The binder covered a largely helical face of the large ribosomal subunit protein bL17 from Pelobacter propionicus, where nonpolar side chains lay among arginines and lysines. Each statement about binding here traces back to a prediction for the interface, so structures and outcomes alike were computed, not measured.

Target sequence: MRHLKSGRRLGRKTSHREAMFRNMVTSLFAHEKITTTDAKAKEIRSVAEKMITLGKRGDLHSTRIAAAFIREKSVVTKLFSTIAPRYKERAGGYTRIIKVGSRNGDAAPMSIIELVEEEFTPKASRA

Starting antibody Fv: VH: EVQLVESGGGLVQPGGSLRLSCAASGFTLSKFWMNWVRQAPGKGLEWVGEIMAEVLGSTTHYAESVKGRFTISRDDSKNSLYLQMNSLKTEDTAVYYCARDVFNDYSDDPPLYYTDPWGQGTTVTVSS VL: DIVMTQTPLSLSVTPGQPASISCKSSQSLKEFFVPDFLNWVLQKPGQSPQRLIYEGTNRASGVPDRFSGSGSGTDFTLKISRVEAEDVGVYYCMQYLSPPTFGQGTKLEIK

Structure prediction before any mutation:
């Protein structure tokens, strides 16, 4: 029987909320864009931007934290080698949230959260 | 069976050089973060350095006490880890262990076992 | 460098009795939404070290359930609910958040 990567923690209580954040941020970096509720997008935004800041630092401490958080090793590599270098000239604003209406059924407000891909220039928006 | 076997220890004079080897079996060494740890006679454990998994660029880090003198490398064709020790000092006298890092739980492969091996150690003595 | 301080440095225990070892770090090992960057390691006499506890609280594979890790942040404890003769050796806590560092070690003996 194969256990989940993070599920090898015998005797440890794991928050559903923490697992959801790790999965969503991993997916955001893998695909650079995800659709979710407004509430979830706002919550993971700060987490995702902190991970990008770790990728920009690139030291042992930052690498260990990012590696412990992100579920897939190819995504850790993408963060440090591709995503974070994109933002070396920025102090923040690595993501944006775009409202896209309501979900059928429960009418939950939905948004896209995505990585900003515009090259930094003195005139460009940071968002 | 997952196993690590260190070799290459011996007696060397201060200022000399020595190369330690760590042969891995039962797993692909390049998929894991690997560490060198040492233990001076009658003393506690001291981390020496690490090499990160190949997917993270095989980046190395060292304890301040050995930085600039020791180099960690890996030979994937031999599934082996190396510690090159230069400019050796008497305080480098220790048993040297290689160890696989349990922190690195990213395997795309299923885990084949649940223990995280340390090697048996190889003794380095730096003495005039 | 993060300094790891263990107490006691030596412990003599009657078989079947509990044992407790404290480990304090000079700065928090809890970062973000991830587990504490803390291991416990046992070195039995004449043997190489073996990992007991990782991420502060999780038993490594093959480790008996009489061993438990607790604590978070800067204060950690390893407990053995009933000490057995095979538990003798030196116990180390170790942080792996920064360049790894070990505590001084706690020697466990049977009296």
């Amino acid at each position: 029987m194969r256990h989940l990567k993070s599920g090898r923690r015998l005797g440890r209580k794991t928050s559903h909320r923490e697992a959801m954040f790790r999965n969503m941020v991993t997916s955001l970096f893998a695909h650079e864009k995800i659709t979710t509720t407004d509430a979830k997008a706002k919550e993971i935004r700060s987490v995702a931007e902190k991970m990008i800041t770790l990728g920009k630092r690139g030291d042992l401490h930052s690498t260990r934290i990012a590696a412990a958080f992100i579920r897939e090793k190819s995504v850790v590599t993408k963060l440090f080698s591709t995503i974070a270098p994109r933002y070396k000239e920025r102090a923040g604003g690595y993501t944006r949230i775009i409202k896209v209406g309501s979900r059928n059924g429960d009418a939950a407000p939905m948004s896209i959260i995505e990585l900003v891909e515009e090259e930094f220039t003195p005139k460009a928006s940071r968002a | 069976e997952v196993q690590l076997v260190e070799s290459g220890g011996g007696l060397v004079q201060p200022g000399g050089s020595l190369r330690l080897s760590c042969a891995a079996s039962g797993f692909t060494l390049s998929k894991f973060w690997m560490n060198w740890v040492r233990q001076a006679p009658g003393k506690g454990l001291e981390w020496v350095g690490e090499i990160m998994a190949e997917v993270l660029g095989s980046t190395t880090h060292y304890a301040e006490s050995v930085k600039g003198r020791f180099t960690i490398s890996r030979d994937d064709s031999k599934n082996s880890l190396y510690l090159q020790m230069n400019s050796l000092k008497t305080e480098d006298t220790a048993v040297y262990y290689c160890a696989r890092d349990v922190f690195n739980d990213y395997s795309d492969d299923p885990p084949l076992y649940y223990t995280d091996p340390w090697g048996q150690g190889t003794t380095v003595t730096v003495s005039s | 460098d993060i300094v790891m301080t263990q107490t006691p440095l030596s412990l003599s225990v009657t078989p079947g009795q509990p044992a407790s070892i404290s480990c304090k770090s000079s700065q928090s090992l809890k970062e973000f939404f991830v587990p504490d960057f803390l291991n416990w390691v046992l070195q039995k006499p004449g043997q190489s070290p073996q990992r007991l506890i990782y991420e502060g609280t999780n038993r490594a594979s093959g480790v008996p359930d009489r061993f438990s890790g607790s604590g978070s942040g800067t204060d950690f404890t390893l407990k053995i609910s009933r000490v057995e003769a095979e538990d003798v050796g030196v116990y180390y806590c170790m942080q792996y958040l920064s360049p790894p560092t070990f505590g001084q070690g706690t020697k466990l003996e049977i009296k």

Binder residues carry H: or L: for the heavy or light chain, and target residues have no prefix. Numbering runs sequentially along each chain. Each candidate was made from the best design so far, the parent sequence, and compared with it.

## Candidate 1: light 32

L:F32Q ranked slightly better and became the parent sequence. In CDR-L1, L:Phe32 had rested against Val47, Lys50, Met51 and Phe69, whereas the glutamine only grazed Lys50 and Phe69. Reduced packing did not explain the gain, and the binder also shifted on the target.

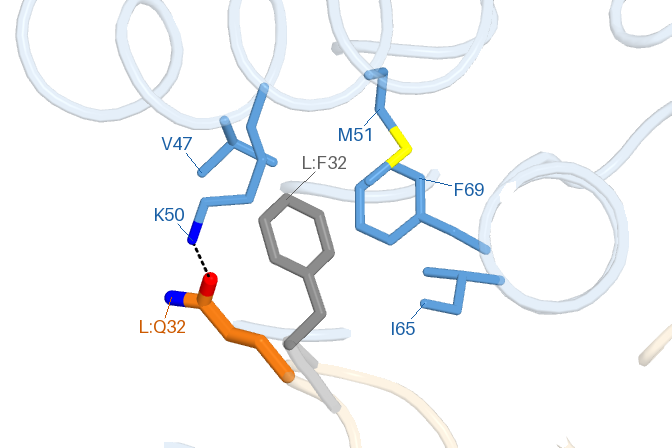
L:F32Q is shown with the old side chain gray, the new one orange, and target residues Val47, Lys50, Met51, Ile65 and Phe69 blue. Only one of the repeated predictions is pictured each time, with dashes for its possible hydrogen bonds; only those that persist from model to model count as bonds in the text.

## Candidate 2: heavy 106

H:Y106F was probably a poorer predicted binder and was set aside. This CDR-H3 residue traded a backbone hydrogen bond with Arg71 for packing against Ala67, Ala68, Ile70, Arg71 and Lys73. The binder moved, parting H:Phe103 from Ala67 and L:Phe33 from Val47, which may have offset the new contacts.

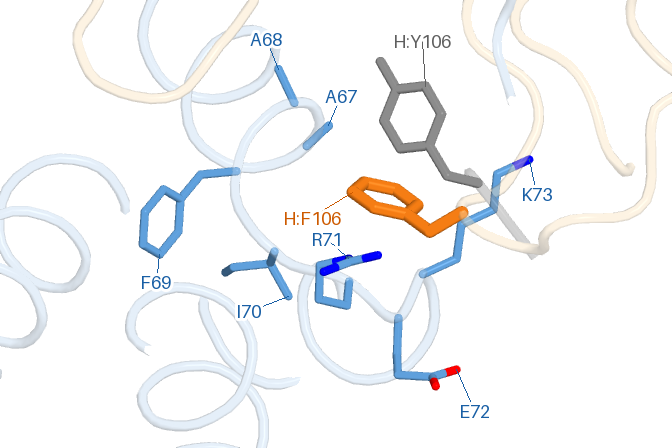
H:Y106F is shown beside the target stretch from Ala67 to Lys73.

## Candidate 3: heavy 112

H:L112V scored about level with the parent sequence, which was retained. Neither side chain at this CDR-H3 position touched the target consistently, and an accompanying change in the binder's placement brought no net benefit.

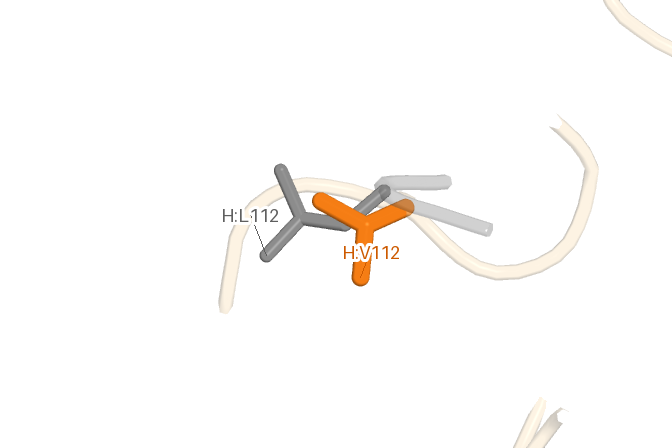
H:L112V is shown with the old binder overlaid on the new pose and no target residue near enough to draw.

## Candidate 4: heavy 56 and 101

H:L56H/H:D101E was predicted to impair binding and was dropped. In CDR-H2, H:His56 kept the leucine's contact with Val76, reached Lys73 and made a backbone hydrogen bond with Thr77. In CDR-H3, the longer H:Glu101 formed a salt bridge with Arg64, which the aspartate had only brushed. These gains left the outcome unexplained, although the binder shifted and H:Phe103 lost Ala67.

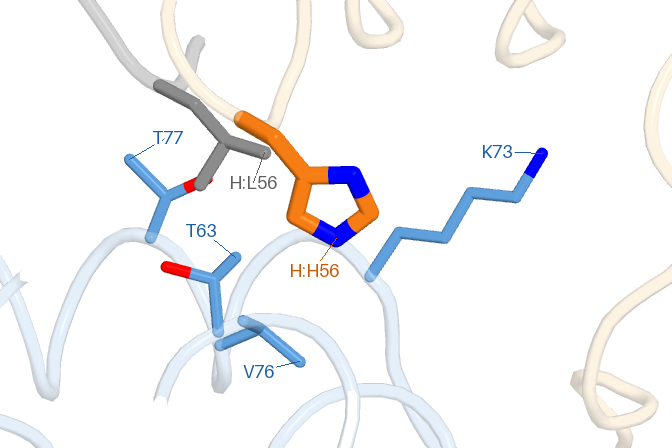
H:L56H is shown with Thr63, Lys73, Val76 and Thr77.

## Candidate 5: heavy 103 and 106

H:F103I/H:Y106F ranked about the same and was not kept. H:Phe103 had lain against Ala67 and Lys73, while the isoleucine met Arg64 and Ala68. H:Phe106 exchanged the backbone hydrogen bond with Arg71 for packing along Arg71, Glu72 and Lys73. CDR-H3 seemed to have swapped one set of contacts for a comparable one.

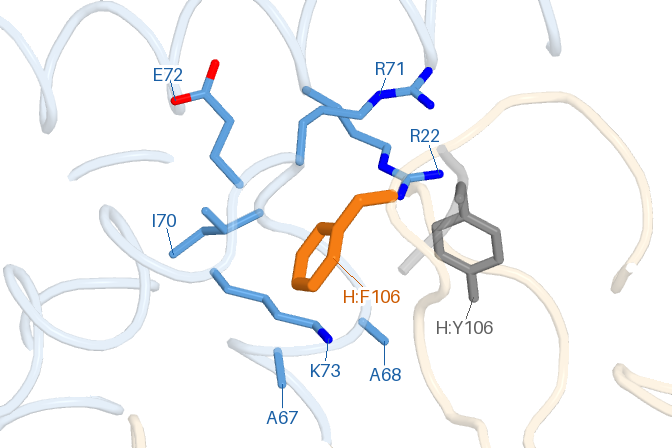
H:Y106F is shown among target residues including Ala67, Arg71, Glu72 and Lys73.

## Candidate 6: heavy 103, light 34

H:F103D/L:V34I probably ranked worse, so the parent sequence stayed. The aspartate gave up the phenylalanine's contacts with Ala67 and Lys73, while L:Ile34 in CDR-L1 covered Ala68 and Phe69 as valine had. Elsewhere, L:Phe37 left Arg64 and H:Lys31 approached Lys73. Lost packing and repulsion between the lysines may both have contributed.

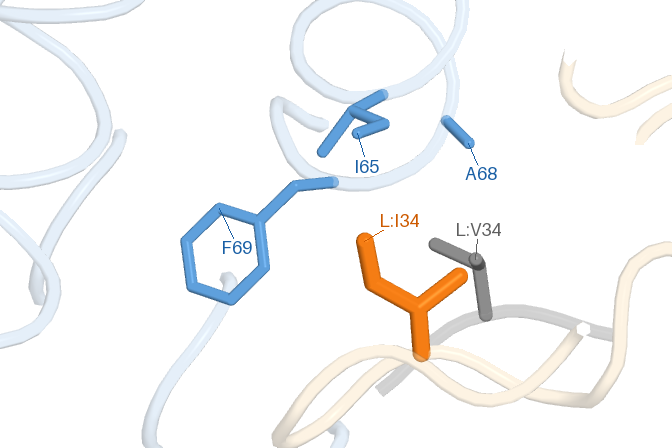
L:V34I is shown with Ile65, Ala68 and Phe69.

## Candidate 7: light 31

L:E31F was expected neither to help nor to hurt appreciably, and the parent sequence stood. The ring kept the glutamate's contact with Ile65 and added Met51. Phenylalanine suited these nonpolar neighbours chemically, but that alone did not lift the ranking.

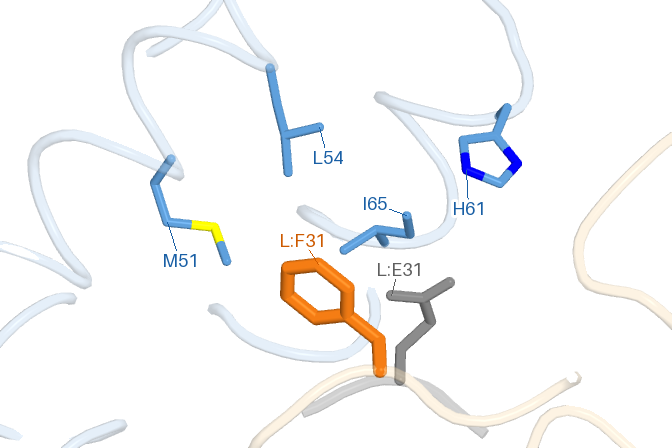
L:E31F is shown with Met51, Leu54, His61 and Ile65.

## Candidate 8: heavy 103, light 33 and 99

H:F103E/L:F33N/L:P99F scored far below the parent sequence and was discarded. Previously, H:Phe103 had touched Ala67 and Lys73, L:Pro99 in CDR-L3 had met Leu60, and L:Phe33 had nestled among Glu18, Phe21, Arg22, Val47 and Phe69. The mutant could not be placed reliably on the target, so its contacts were unknown and no single mutation could be blamed.

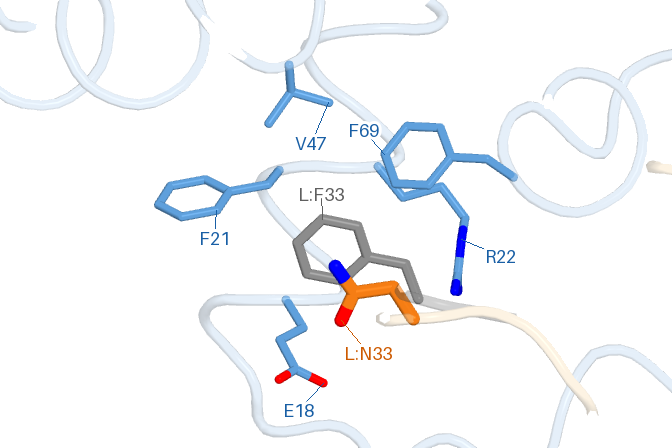
L:F33N is shown with Glu18, Phe21, Arg22, Val47 and Phe69.

## Candidate 9: heavy 50 and 105, light 31

H:E50I/H:D105S/L:E31F was a better predicted binder, and all three mutations were carried forward. H:Ile50 in CDR-H2 stayed against Leu60 but lost the glutamate's salt bridge with Arg64. H:Asp105 in CDR-H3 had skimmed Arg71 and Lys73, and the serine made no lasting contact. L:Phe31 remained on Ile65.

As the binder shifted, H:Met52 reached Leu60, and H:Tyr106 reached Lys73 and Val76. Since L:E31F alone had been neutral, the heavy-chain mutations probably contributed, perhaps by giving Leu60 more nonpolar surroundings.

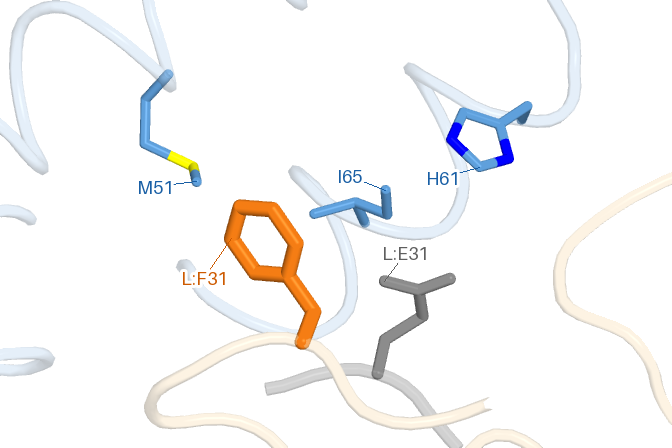
L:E31F is shown with Met51, His61 and Ile65.

## Candidate 10: heavy 106

H:Y106F left the ranking of the new parent sequence essentially unchanged and was not adopted. Phenylalanine kept the tyrosine's contacts with Ala67, Lys73 and Val76 and added Glu72, suggesting that the hydroxyl mattered little in this setting.

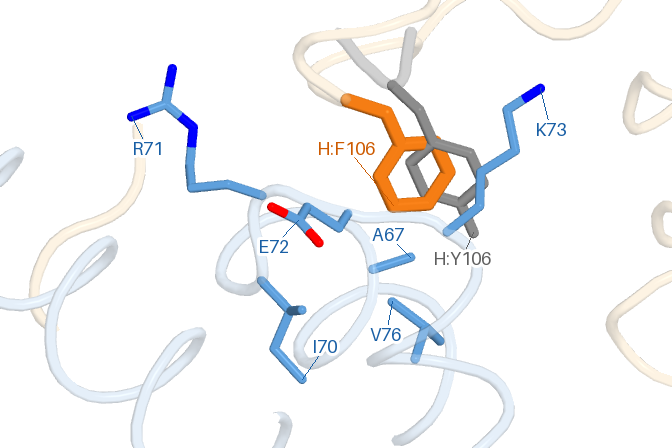
H:Y106F is shown with Ala67, Ile70, Arg71, Glu72, Lys73 and Val76.

## Candidate 11: heavy 50 and 55, light 31

H:I50E/H:V55P/L:F31H ranked far worse and went no further. H:Glu50 regained the salt bridge with Arg64 while staying on Leu60, and L:His31 still touched Ile65. In CDR-H2, H:Pro55 rested on Thr77 without the valine's backbone hydrogen bond, consistent with proline lacking an amide hydrogen. H:Tyr106 also left Lys73 and Val76. Either loss may have mattered, and the restored salt bridge did not rescue the combination.

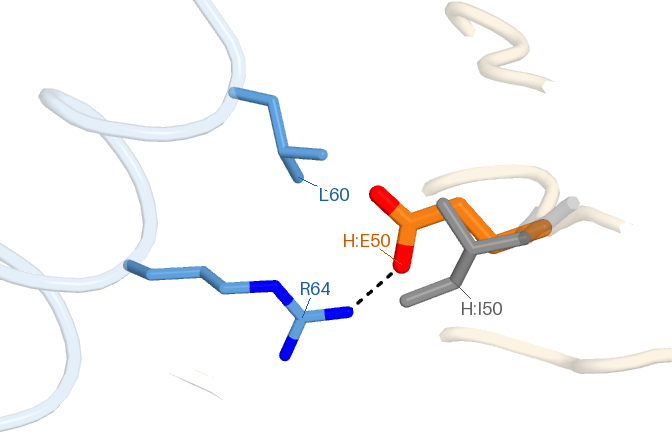
H:I50E is shown with Leu60 and Arg64.

## Candidate 12: heavy 33 and 103, light 37

H:W33I/H:F103G/L:F37L was expected to hurt binding and was rejected. H:Trp33 in CDR-H1 had covered Thr63 and Arg64, but isoleucine scarcely reached Arg64. H:Gly103 lost the contacts with Ala67 and Ala68, and L:Leu37 in CDR-L1 kept Arg64 but lost Ile65 and Ala68. Removing three aromatic side chains together probably left this helix too thinly covered.

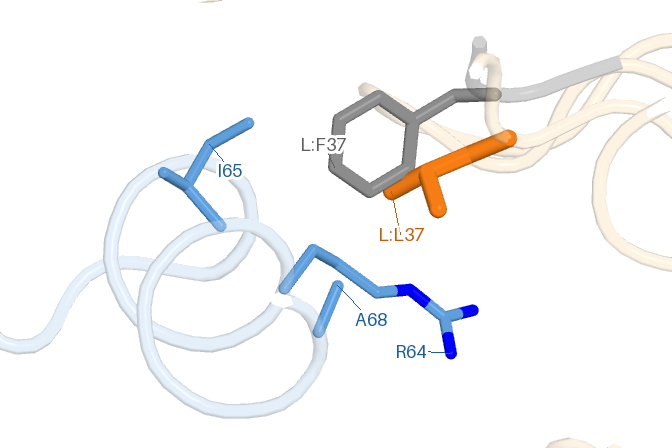
L:F37L is shown with Arg64, Ile65 and Ala68.

## Candidate 13: heavy 53

H:A53P scored on a par with the parent sequence and was not retained. Neither residue at this CDR-H2 position made steady contact with the target, and the loop apparently tolerated proline's stiffer backbone.

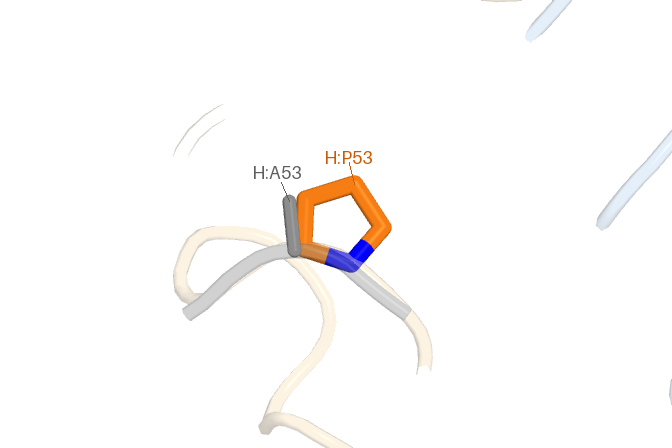
H:A53P is shown with no target residue close enough to draw.

## Candidate 14: heavy 103 and 106

H:F103G/H:Y106F was predicted to improve binding and became the parent sequence. Glycine gave up the contacts with Ala67 and Ala68. H:Phe106 kept Ala67, Lys73 and Val76 and added Arg71 and Glu72, while H:Trp47 reached Leu60 and H:Val55 reached Lys73.

H:Y106F alone had been neutral on the same parent sequence, so the gain appeared to need the glycine, alone or in partnership. Its flexibility may have let CDR-H3 settle more favorably, although any such benefit had not outweighed the other mutations in candidate 12.

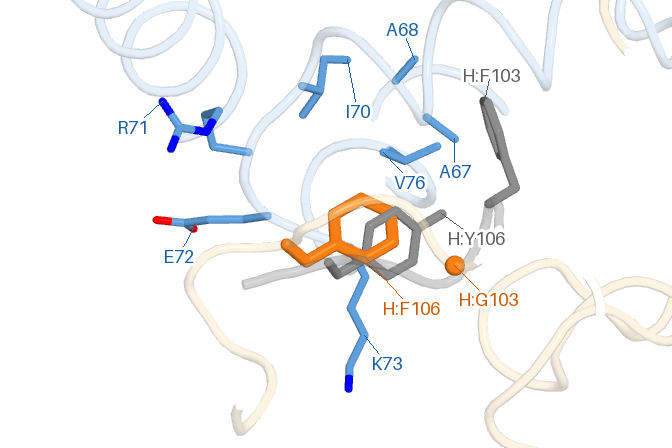
H:F103G/H:Y106F is shown with Ala67, Ala68, Ile70, Arg71, Glu72, Lys73 and Val76.

## Candidate 15: light 31 and 32

L:F31H/L:Q32P scored slightly below the parent sequence and was left out. Histidine held Ile65 but lost Met51, and proline lost the glutamine's contact with Val47. H:Phe106 also parted from Ala67. This thinner packing may account for the small decline.

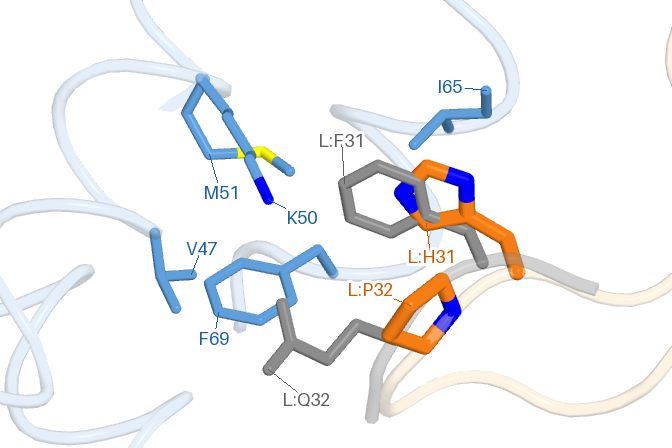
L:F31H/L:Q32P is shown with Val47, Lys50, Met51, Ile65 and Phe69.

## Candidate 16: heavy 52, light 33

H:M52Q/L:F33N was a poorer predicted binder and was not carried forward. H:Gln52 barely reached Leu60 and Thr63, where methionine had packed. L:Asn33 kept only Phe69, losing Glu18, Phe21, Arg22 and Val47. H:Trp47 and H:Ile50 also left Leu60. Both mutations put polar amides at sites of hydrophobic packing, and their effects could not be separated.

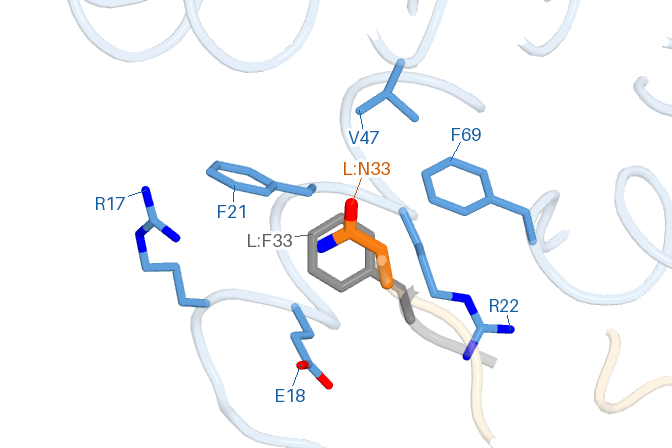
L:F33N is shown with Arg17, Glu18, Phe21, Arg22, Val47 and Phe69.

## The design and its target

Candidate 14 was the best overall, carrying H:E50I/H:F103G/H:D105S/H:Y106F/L:E31F/L:F32Q. It ranked far better than the start, and its interface was predicted with moderate confidence.

Final sequence: VH: EVQLVESGGGLVQPGGSLRLSCAASGFTLSKFWMNWVRQAPGKGLEWVGIIMAEVLGSTTHYAESVKGRFTISRDDSKNSLYLQMNSLKTEDTAVYYCARDVGNSFSDDPPLYYTDPWGQGTTVTVSS VL: DIVMTQTPLSLSVTPGQPASISCKSSQSLKFQFVPDFLNWVLQKPGQSPQRLIYEGTNRASGVPDRFSGSGSGTDFTLKISRVEAEDVGVYYCMQYLSPPTFGQGTKLEIK

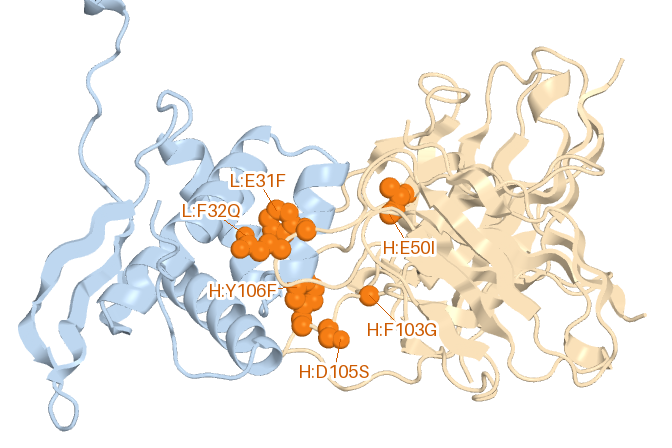
The whole final complex is shown with the target pale blue, the binder pale orange and the side chains that differ from the start as orange spheres.

The predictions favored nonpolar cover for Leu60, supplied by H:Trp47, H:Ile50 and H:Met52, and aromatic cover for the helix from Thr63 to Ala68, supplied by H:Trp33 and L:Phe37. The ring of L:Phe33 occupied the patch around Phe21, Val47 and Phe69. In CDR-H3, the preferred pairing was a flexible H:Gly103 with H:Phe106 lying along Arg71 to Lys73 and against Val76. Polar contacts completed the modelled interface, including salt bridges from H:Asp101 to Arg64 and H:Asp109 to Lys73, and backbone hydrogen bonds from H:Val55 to Thr77 and H:Ser107 to Arg71.

The predictions disfavored polar replacements for L:Phe33 and H:Met52, proline in place of H:Val55, acidic residues at heavy position 103, and smaller side chains in place of H:Trp33 and L:Phe37, although each warning came from combined mutations. Extra contacts or a further salt bridge to Arg64 did not ensure a better ranking. The favored design kept its hydrophobic packing spread across both chains.